Engineer: The target is the chloroplast 50S ribosomal protein L23. The site mixes nonpolar side chains with charged ones and exposed backbone, so an antibody Fv has to cover it while compensating any polar groups it strips of water.

The target sequence is: MKKIEDSNTLVFIVDLRAGKKKIKDAVKKMYDIQTKKVNTLIRPDGTKKAYVRLTPDYDALDVANKIGII

The starting Fv is: VH: EVQLVQSGAEVKKPGASVKVSCKASGYDFEKYNIHWVRQAPGQGLEWIGGILVFFGNAVYRRKFQGRVTMTADTSTSTVYMELSSLRSEDTAVYYCARVGTPLSHYFAYWGQGTLVTVSS VL: DVQVTQSPSSLSASVGDRVTITCRSSQSLKSKYYENGFSWYLHKPGKAPQLLIYEVSNRASGVPDRFSGSGSGTDFTLTISSLQPEDFATYYCQQVYLGQSTFGQGTKVEIK

In silico complex, binder last:
Amino acid sequence: MKKIEDSNTLVFIVDLRAGKKKIKDAVKKMYDIQTKKVNTLIRPDGTKKAYVRLTPDYDALDVANKIGII
Amino acid sequence: EVQLVQSGAEVKKPGASVKVSCKASGYDFEKYNIHWVRQAPGQGLEWIGGILVFFGNAVYRRKFQGRVTMTADTSTSTVYMELSSLRSEDTAVYYCARVGTPLSHYFAYWGQGTLVTVSS
Amino acid sequence: DVQVTQSPSSLSASVGDRVTITCRSSQSLKSKYYENGFSWYLHKPGKAPQLLIYEVSNRASGVPDRFSGSGSGTDFTLTISSLQPEDFATYYCQQVYLGQSTFGQGTKVEIK
Repeated sequence: MKKIEDSNTLVFIVDLRAGKKKIKDAVKKMYDIQTKKVNTLIRPDGTKKAYVRLTPDYDALDVANKIGII
Repeated sequence: EVQLVQSGAEVKKPGASVKVSCKASGYDFEKYNIHWVRQAPGQGLEWIGGILVFFGNAVYRRKFQGRVTMTADTSTSTVYMELSSLRSEDTAVYYCARVGTPLSHYFAYWGQGTLVTVSS
Repeated sequence: DVQVTQSPSSLSASVGDRVTITCRSSQSLKSKYYENGFSWYLHKPGKAPQLLIYEVSNRASGVPDRFSGSGSGTDFTLTISSLQPEDFATYYCQQVYLGQSTFGQGTKVEIK
């Protein structure tokens, strides 16, 4: 929630092989929203997190609430 | 046409686990989130949680956190809900439901329901 | 957790009557983030629930014009303008708040 509000950013778990461009394209295809920046982090348990910053014309908190993520 | 077909009724003892399946057809499976809702006898509807099918993320109602796991298998277009440490109050009809649009949290399509009975 | 209180818990009405069901949320929805997170469902025994109204006031596909939804803030209303025999059922409201969903406890509508 704080990350969503402070930086207009959604957090997803993605396939380890998914690159930033593929993640950006997937979010556009899935939700028809534009992304400003994608960062990824591989966790010790082998999962990959994607931090997807939205463009200012989208509100990450509103998107997260509509799709049911925090 | 959109269809959600759930696995058959289950009878379980207290302390066991149950895994209910929900097979989707008639739409782009990965594009829409799937949620689970239950109704115990004589009770109202209760939201359990939902899964973002494309990403595999799940969000659970706080009272179920730690007992429920939701997963998706894109190769079979099937979502699963597993509820562990079952109690008699978990006896209910369990429904899967698909959201109306990719960017929504209302349930436009529903499975037929799966009765889970927990008795000693 | 958000609590949603639905009233009445039951009612009896005749065919042709106007029926009003209300839901009150324990959390204010007067913000741009949460105002549209409210929906209504119909549920009959032995059948899956059916979406009636989504995002406060939008009728779902195939839902007759006699069903309408309204509300804002903490108070939301489902209205059936002319009750039909097929409308006897239990009605539930649903609120989405911060990625969590809560149903009202239900209103059983019985046909006199």

Analyst: Every structure and binding effect here comes from computation, not measurement. Numbering runs sequentially along each chain, and binder residues carry a VH or VL label. The starting design is the current lead until a variant outranks it.

Engineer: What happens with VH leucine 52 to glycine and VL leucine 98 to valine?

Analyst: VH Leu52 rests against target Phe12 and Ile69, and VL Leu98 makes a backbone hydrogen bond to target Asn65. The variant ranks worse, and its placement is uncertain. Glycine probably leaves a nonpolar gap, though either replacement could be responsible.

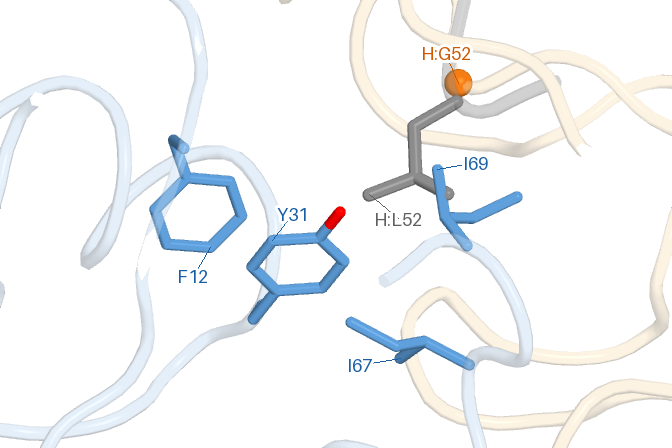
VH leucine 52 to glycine near target Phe12 and Ile69, with the old side chain gray, the new residue orange and the target blue. Here and below, any dashes link polar atoms that lie close in one sampled model; the text goes by what most predictions agree on, which may be fewer bonds.

Engineer: And VH phenylalanine 55 to leucine with VH proline 102 to valine?

Analyst: VH Phe55 lies against target Phe12, Val14 and Tyr31, while VH Pro102 grazes target Met30, Tyr31 and Ile67. This pair ranks worse, with no reliable model of the complex. Lost aromatic surface or an altered loop shape might explain it.

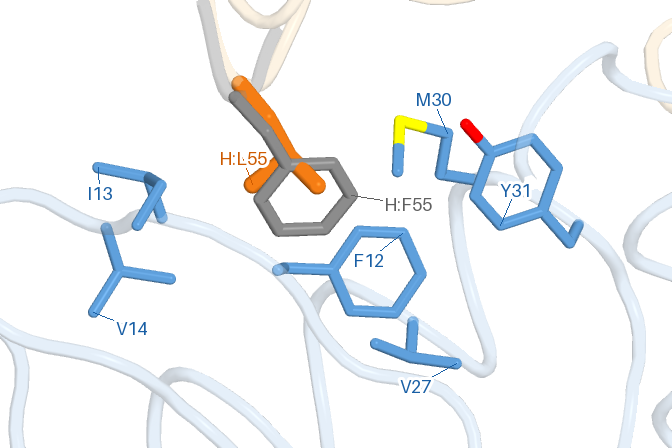
VH phenylalanine 55 to leucine near target Phe12, Val14 and Tyr31.

Engineer: What about VH phenylalanine 54 to lysine plus VH asparagine 57 to valine?

Analyst: VH Phe54 covers Ala26 and Met30 on a target helix, and VH Asn57 just reaches target Ile13. The result ranks far worse and cannot be placed with confidence. A charge on that nonpolar patch is a plausible cause, but it is not isolated.

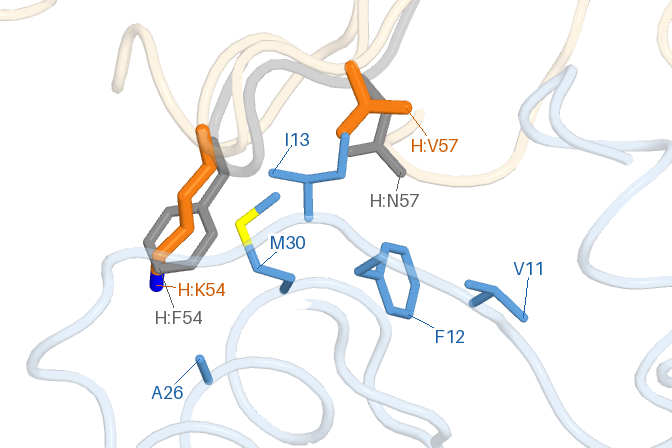
VH phenylalanine 54 to lysine and asparagine 57 to valine, overlaid on the earlier pose near target Ile13, Ala26 and Met30.

Engineer: How does VL glycine 37 to phenylalanine fare?

Analyst: VL Gly37, in CDR-L1, has no consistent contact with the target. The variant ranks about the same. The added ring finds no steady partner either, which may be why, and the current lead stays.

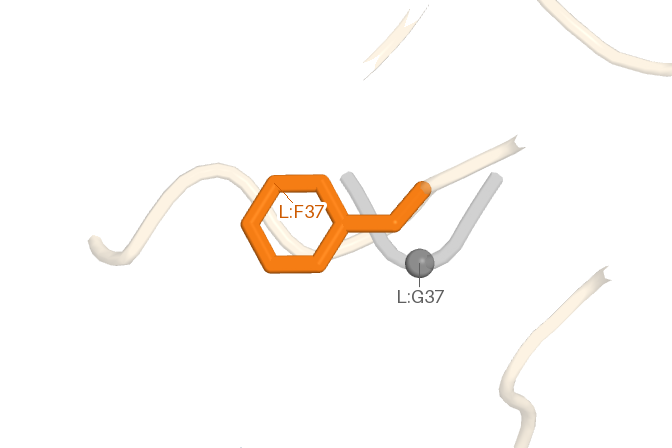
VL glycine 37 to phenylalanine, with no target residue close enough to draw.

Engineer: Take VH lysine 31 to arginine with VL tyrosine 33 to arginine.

Analyst: VH Lys31 brushes target Lys29 and Met30, and VL Tyr33 sits against target Asp59 and Leu61. The ranking is essentially unchanged, so neither is kept. VH Arg31 hydrogen bonds to the backbone of target Met30, while VL Arg33 meets target Asp62. Gains and losses may cancel.

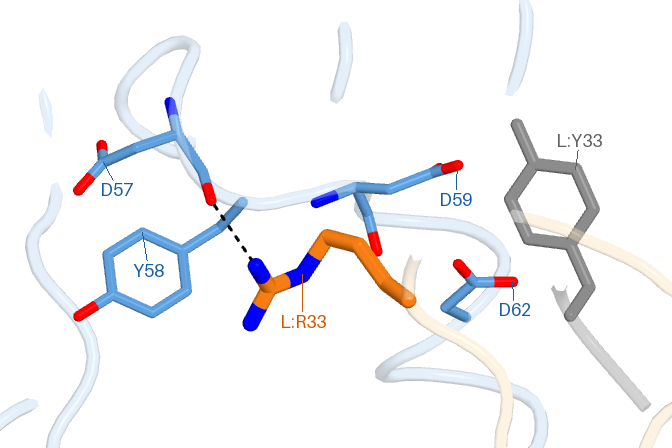
VL tyrosine 33 to arginine near target Asp59 and Asp62, with the old binder overlaid on the new pose.

Engineer: What of VH phenylalanine 55 to isoleucine and VL glycine 99 to leucine?

Analyst: The VH Phe55 ring contacts target Phe12, Val14 and Tyr31, and the VL Gly99 backbone bonds to target Asn65. Together the replacements rank worse, leaving no trustworthy pose. Isoleucine, like leucine, may be a poor substitute for a flat ring, although each comes with a second replacement.

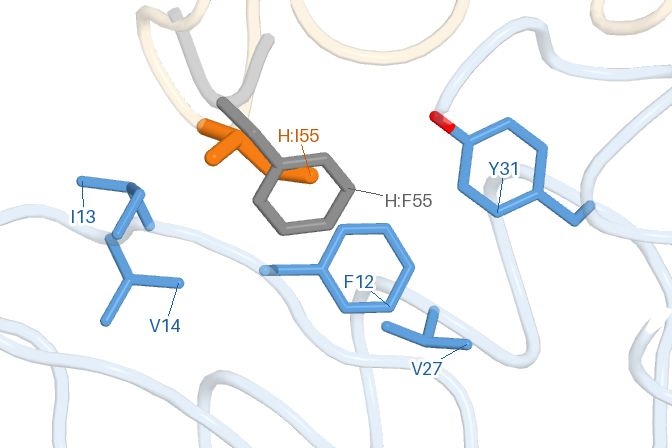
VH phenylalanine 55 to isoleucine beside target Phe12, Val14 and Tyr31.

Engineer: And VH phenylalanine 54 to tryptophan?

Analyst: VH Phe54 reaches from CDR-H2 to target Ala26 and Met30. Tryptophan ranks better and enters the current lead. It keeps those partners, while VH Lys31 and VH Phe55 now settle against target Met30. The larger ring seems to tighten the fit around that methionine.

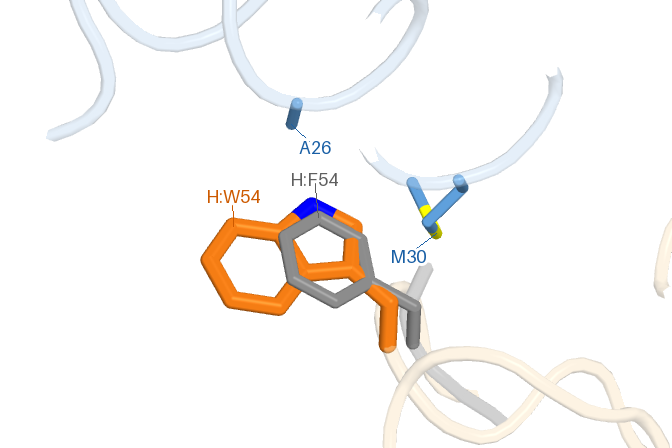
VH phenylalanine 54 to tryptophan beside target Ala26 and Met30.

Engineer: What about VH asparagine 57 to glutamine with VH histidine 105 to glutamine?

Analyst: Both original residues make only glancing contact, VH Asn57 with target Ile13 and Ile69, and VH His105 with target Asn65 through Gly68. This variant ranks better, and both replacements carry forward.

VH Gln57 lies against target Ile13 and hydrogen bonds to its backbone, and VH Gln105 bonds backbone to backbone with target Lys66. VH Trp54 also gains target Lys22 and Ile23. Some contacts go, including a bond from VH Asn33 to the target Ile67 backbone. The new backbone pairing may outweigh those losses, but the credit cannot be divided.

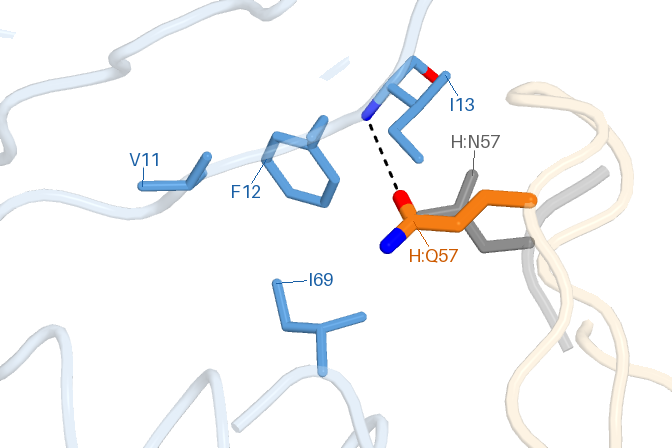
VH asparagine 57 to glutamine near target Phe12, Ile13 and Ile69.

Engineer: How about VH leucine 103 to glutamate?

Analyst: VH Leu103, in CDR-H3, nestles against target Tyr31 and Val63. Glutamate ranks far worse. It only skims target Met30, Tyr31, Lys66 and Ile67, probably because a carboxylate is costly to bury among largely nonpolar neighbors.

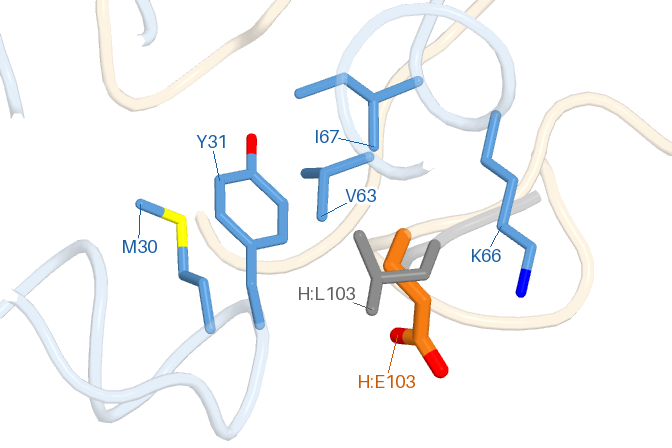
VH leucine 103 to glutamate among target Tyr31, Val63, Lys66 and Ile67.

Engineer: Consider VH tryptophan 54 to glutamine and VL tyrosine 33 to lysine.

Analyst: VH Trp54 spans target Lys22, Ile23, Ala26 and Met30. VL Tyr33 here hydrogen bonds to target Asp59, lies along Asp59, Leu61 and Asp62, and makes a backbone bond to Asn65. The pair ranks worse. VH Gln54 retains only target Met30, and VL Lys33 scarcely reaches target Asp59. Losing either ring could hurt, and opposite charge evidently does not guarantee a salt bridge.

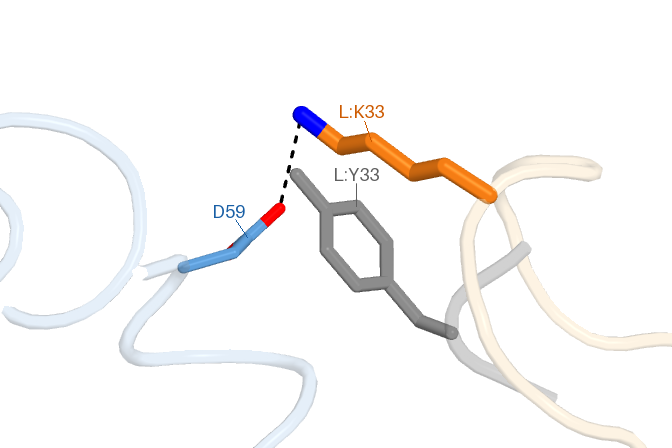
VL tyrosine 33 to lysine near target Asp59, with the old binder overlaid on the new pose.

Engineer: What does VH leucine 52 to valine do?

Analyst: VH Leu52 bridges target Phe12 and Ile69. With valine, the design ranks far worse. The contact with target Ile69 survives but that with Phe12 goes, and VH Trp54 loses target Lys22 and Ile23. Valine is nonpolar too, so reach and shape appear to matter.

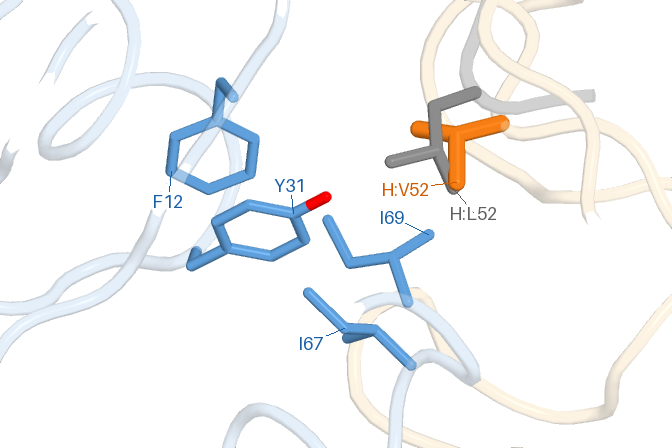
VH leucine 52 to valine near target Phe12 and Ile69.

Engineer: And VH proline 102 to leucine?

Analyst: In the current lead, VH Pro102 presses against target Met30 and Tyr31. This replacement ranks far worse, and no dependable pose emerges to explain it. Proline may hold CDR-H3 in a suitable shape, which would also fit the variant with valine there.

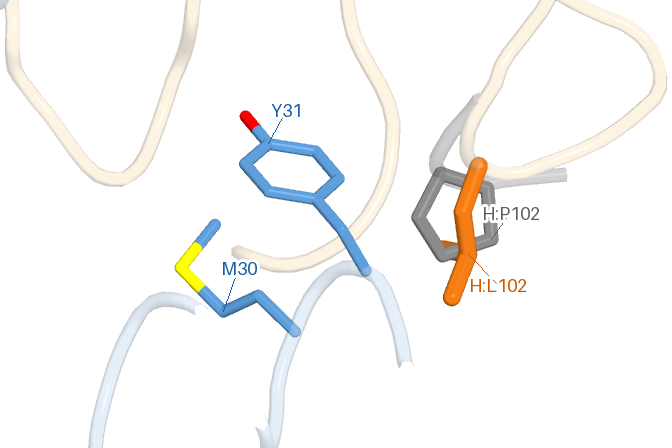
VH proline 102 to leucine beside target Met30 and Tyr31.

Engineer: What about VH tryptophan 54 to phenylalanine with VH serine 104 to threonine?

Analyst: VH Trp54 covers target Lys22, Ile23, Ala26 and Met30, while VH Ser104 lightly touches target Lys66. The combination ranks worse. Phenylalanine reaches only target Ala26 and Met30, threonine stays marginal, and VL Tyr33 loses target Leu61. The smaller ring is the likelier cause, given the earlier comparison at VH position 54 alone.

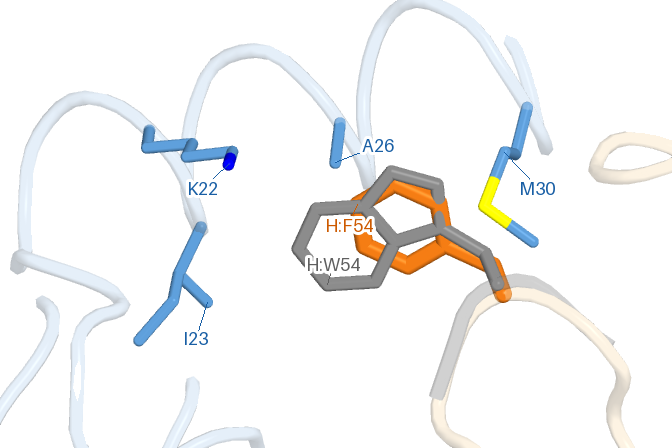
VH tryptophan 54 to phenylalanine near target Lys22, Ile23, Ala26 and Met30.

Engineer: How does VL glycine 37 to phenylalanine fare alongside VL leucine 98 to glutamate?

Analyst: VL Gly37 still lacks a steady partner, and VL Leu98 has its backbone bond to target Asn65. This variant ranks far better and becomes the current lead.

VL Phe37 lies against target Asn65 and Lys66, and VL Glu98 against target Ile70. VH Leu103 gains target Lys66, while VH Ser104 and VH Gln105 add hydrogen bonds to the target backbone at Lys66 and Asn65, respectively. VL Tyr34 and VL Gly99 let go of target Asn65, and VH Pro102 of target Met30. The loops seem to reseat around the end of this helix. Phenylalanine alone is neutral in the starting design, so any benefit from it may depend on the glutamate or the intervening VH replacements.

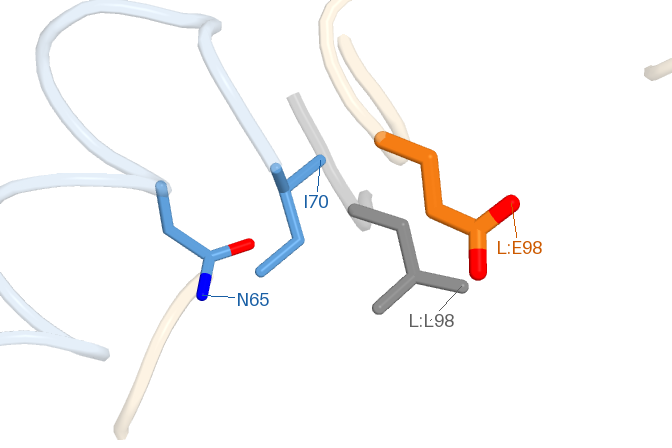
VL leucine 98 to glutamate near target Asn65 and Ile70.

Engineer: And VH leucine 103 to asparagine?

Analyst: VH Leu103 now contacts target Tyr31 and Lys66. Asparagine ranks far worse. It meets target Val63 and Lys66 but leaves Tyr31. The newly added backbone bonds disappear, as does a salt bridge from VH Asp28 to target Lys29. Taken with glutamate, this suggests that polarity suits the spot poorly even without charge.

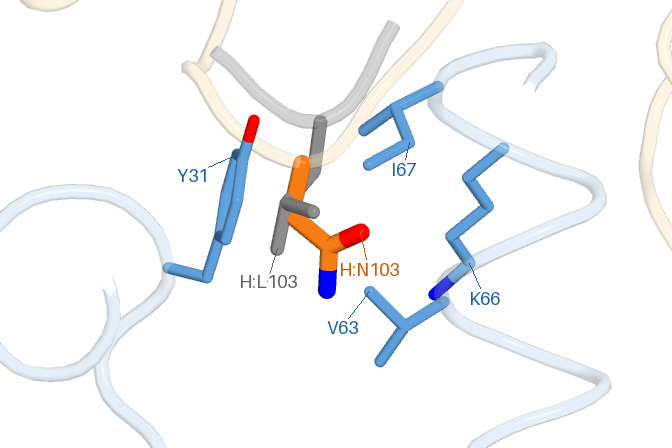
VH leucine 103 to asparagine among target Tyr31, Val63 and Lys66.

Engineer: What happens with VL tyrosine 33 to valine?

Analyst: VL Tyr33 hydrogen bonds to target Asp59 and stretches across Asp59, Leu61, Asp62 and Asn65. The variant ranks worse. Valine keeps only target Asn65, VH Gln105 loses target Lys66, and VL Glu98 loses target Ile70. Valine is probably too short, whereas the long arginine is tolerated in an earlier pair.

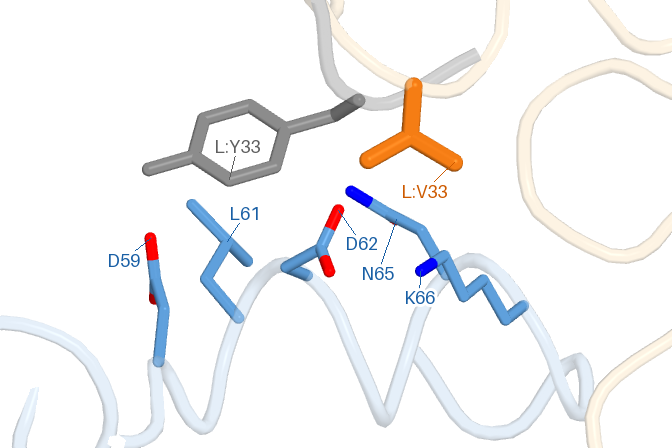
VL tyrosine 33 to valine near target Asp59, Leu61, Asp62 and Asn65.

Engineer: And VH asparagine 33 to valine with VH leucine 103 to isoleucine?

Analyst: VH Asn33 grazes target Ile67, and VH Leu103 sits against target Tyr31 and Lys66. This pair ranks worse. Valine remains peripheral, while isoleucine keeps leucine's partners and adds target Ile67. VL Lys32 gains a salt bridge to target Asp59, but VH Gln105 loses its bond to the target Lys66 backbone and VL Glu98 leaves target Ile70. These mixed changes do not clearly explain the result.

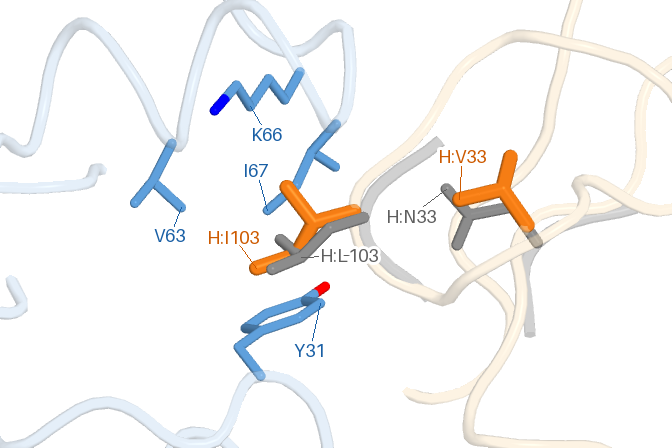
VH leucine 103 to isoleucine and asparagine 33 to valine near target Tyr31, Lys66 and Ile67.

Engineer: Which design comes out best overall?

Analyst: The one carrying VH Trp54, Gln57 and Gln105 with VL Phe37 and Glu98. It ranks far better than the start, and its interface is predicted with confidence.

Its sequence is: VH: EVQLVQSGAEVKKPGASVKVSCKASGYDFEKYNIHWVRQAPGQGLEWIGGILVWFGQAVYRRKFQGRVTMTADTSTSTVYMELSSLRSEDTAVYYCARVGTPLSQYFAYWGQGTLVTVSS VL: DVQVTQSPSSLSASVGDRVTITCRSSQSLKSKYYENFFSWYLHKPGKAPQLLIYEVSNRASGVPDRFSGSGSGTDFTLTISSLQPEDFATYYCQQVYEGQSTFGQGTKVEIK

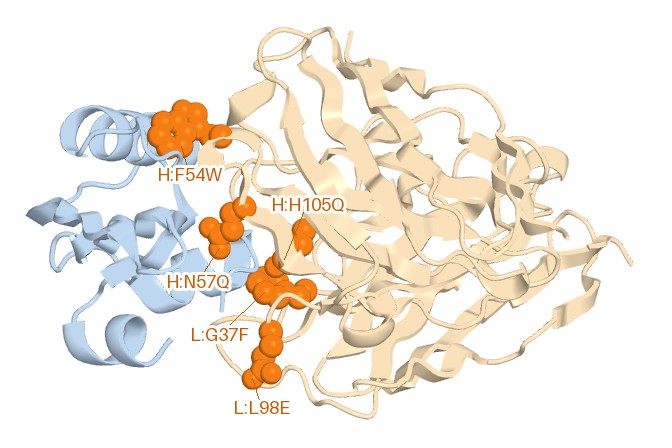
The whole final complex, with the target pale blue, the binder pale orange and side chains that differ from the start as orange spheres.

Engineer: So what does this target want from a binder?

Analyst: The predictions favor a closely fitted nonpolar core. That means leucine at VH 52 to reach target Phe12 and Ile69, tryptophan at VH 54 along the helix bearing target Met30, and proline and leucine at VH 102 and 103 against target Tyr31. An aromatic ring at VH 55 also seems preferred, though that evidence comes from paired replacements.

Around the core, they favor hydrogen bonds to the target backbone, from VH Gln57 at Ile13 and from VH Ser104 and Gln105 around Asn65 and Lys66. VL Tyr33 offers reach and a hydrogen bond to target Asp59, while VL Phe37 and Glu98 are favored as a pair. The changes to avoid, on these predictions, are shortening VH Leu52 or VL Tyr33, replacing VH Pro102, and putting polar or charged side chains at VH 103 or, probably, VH 54.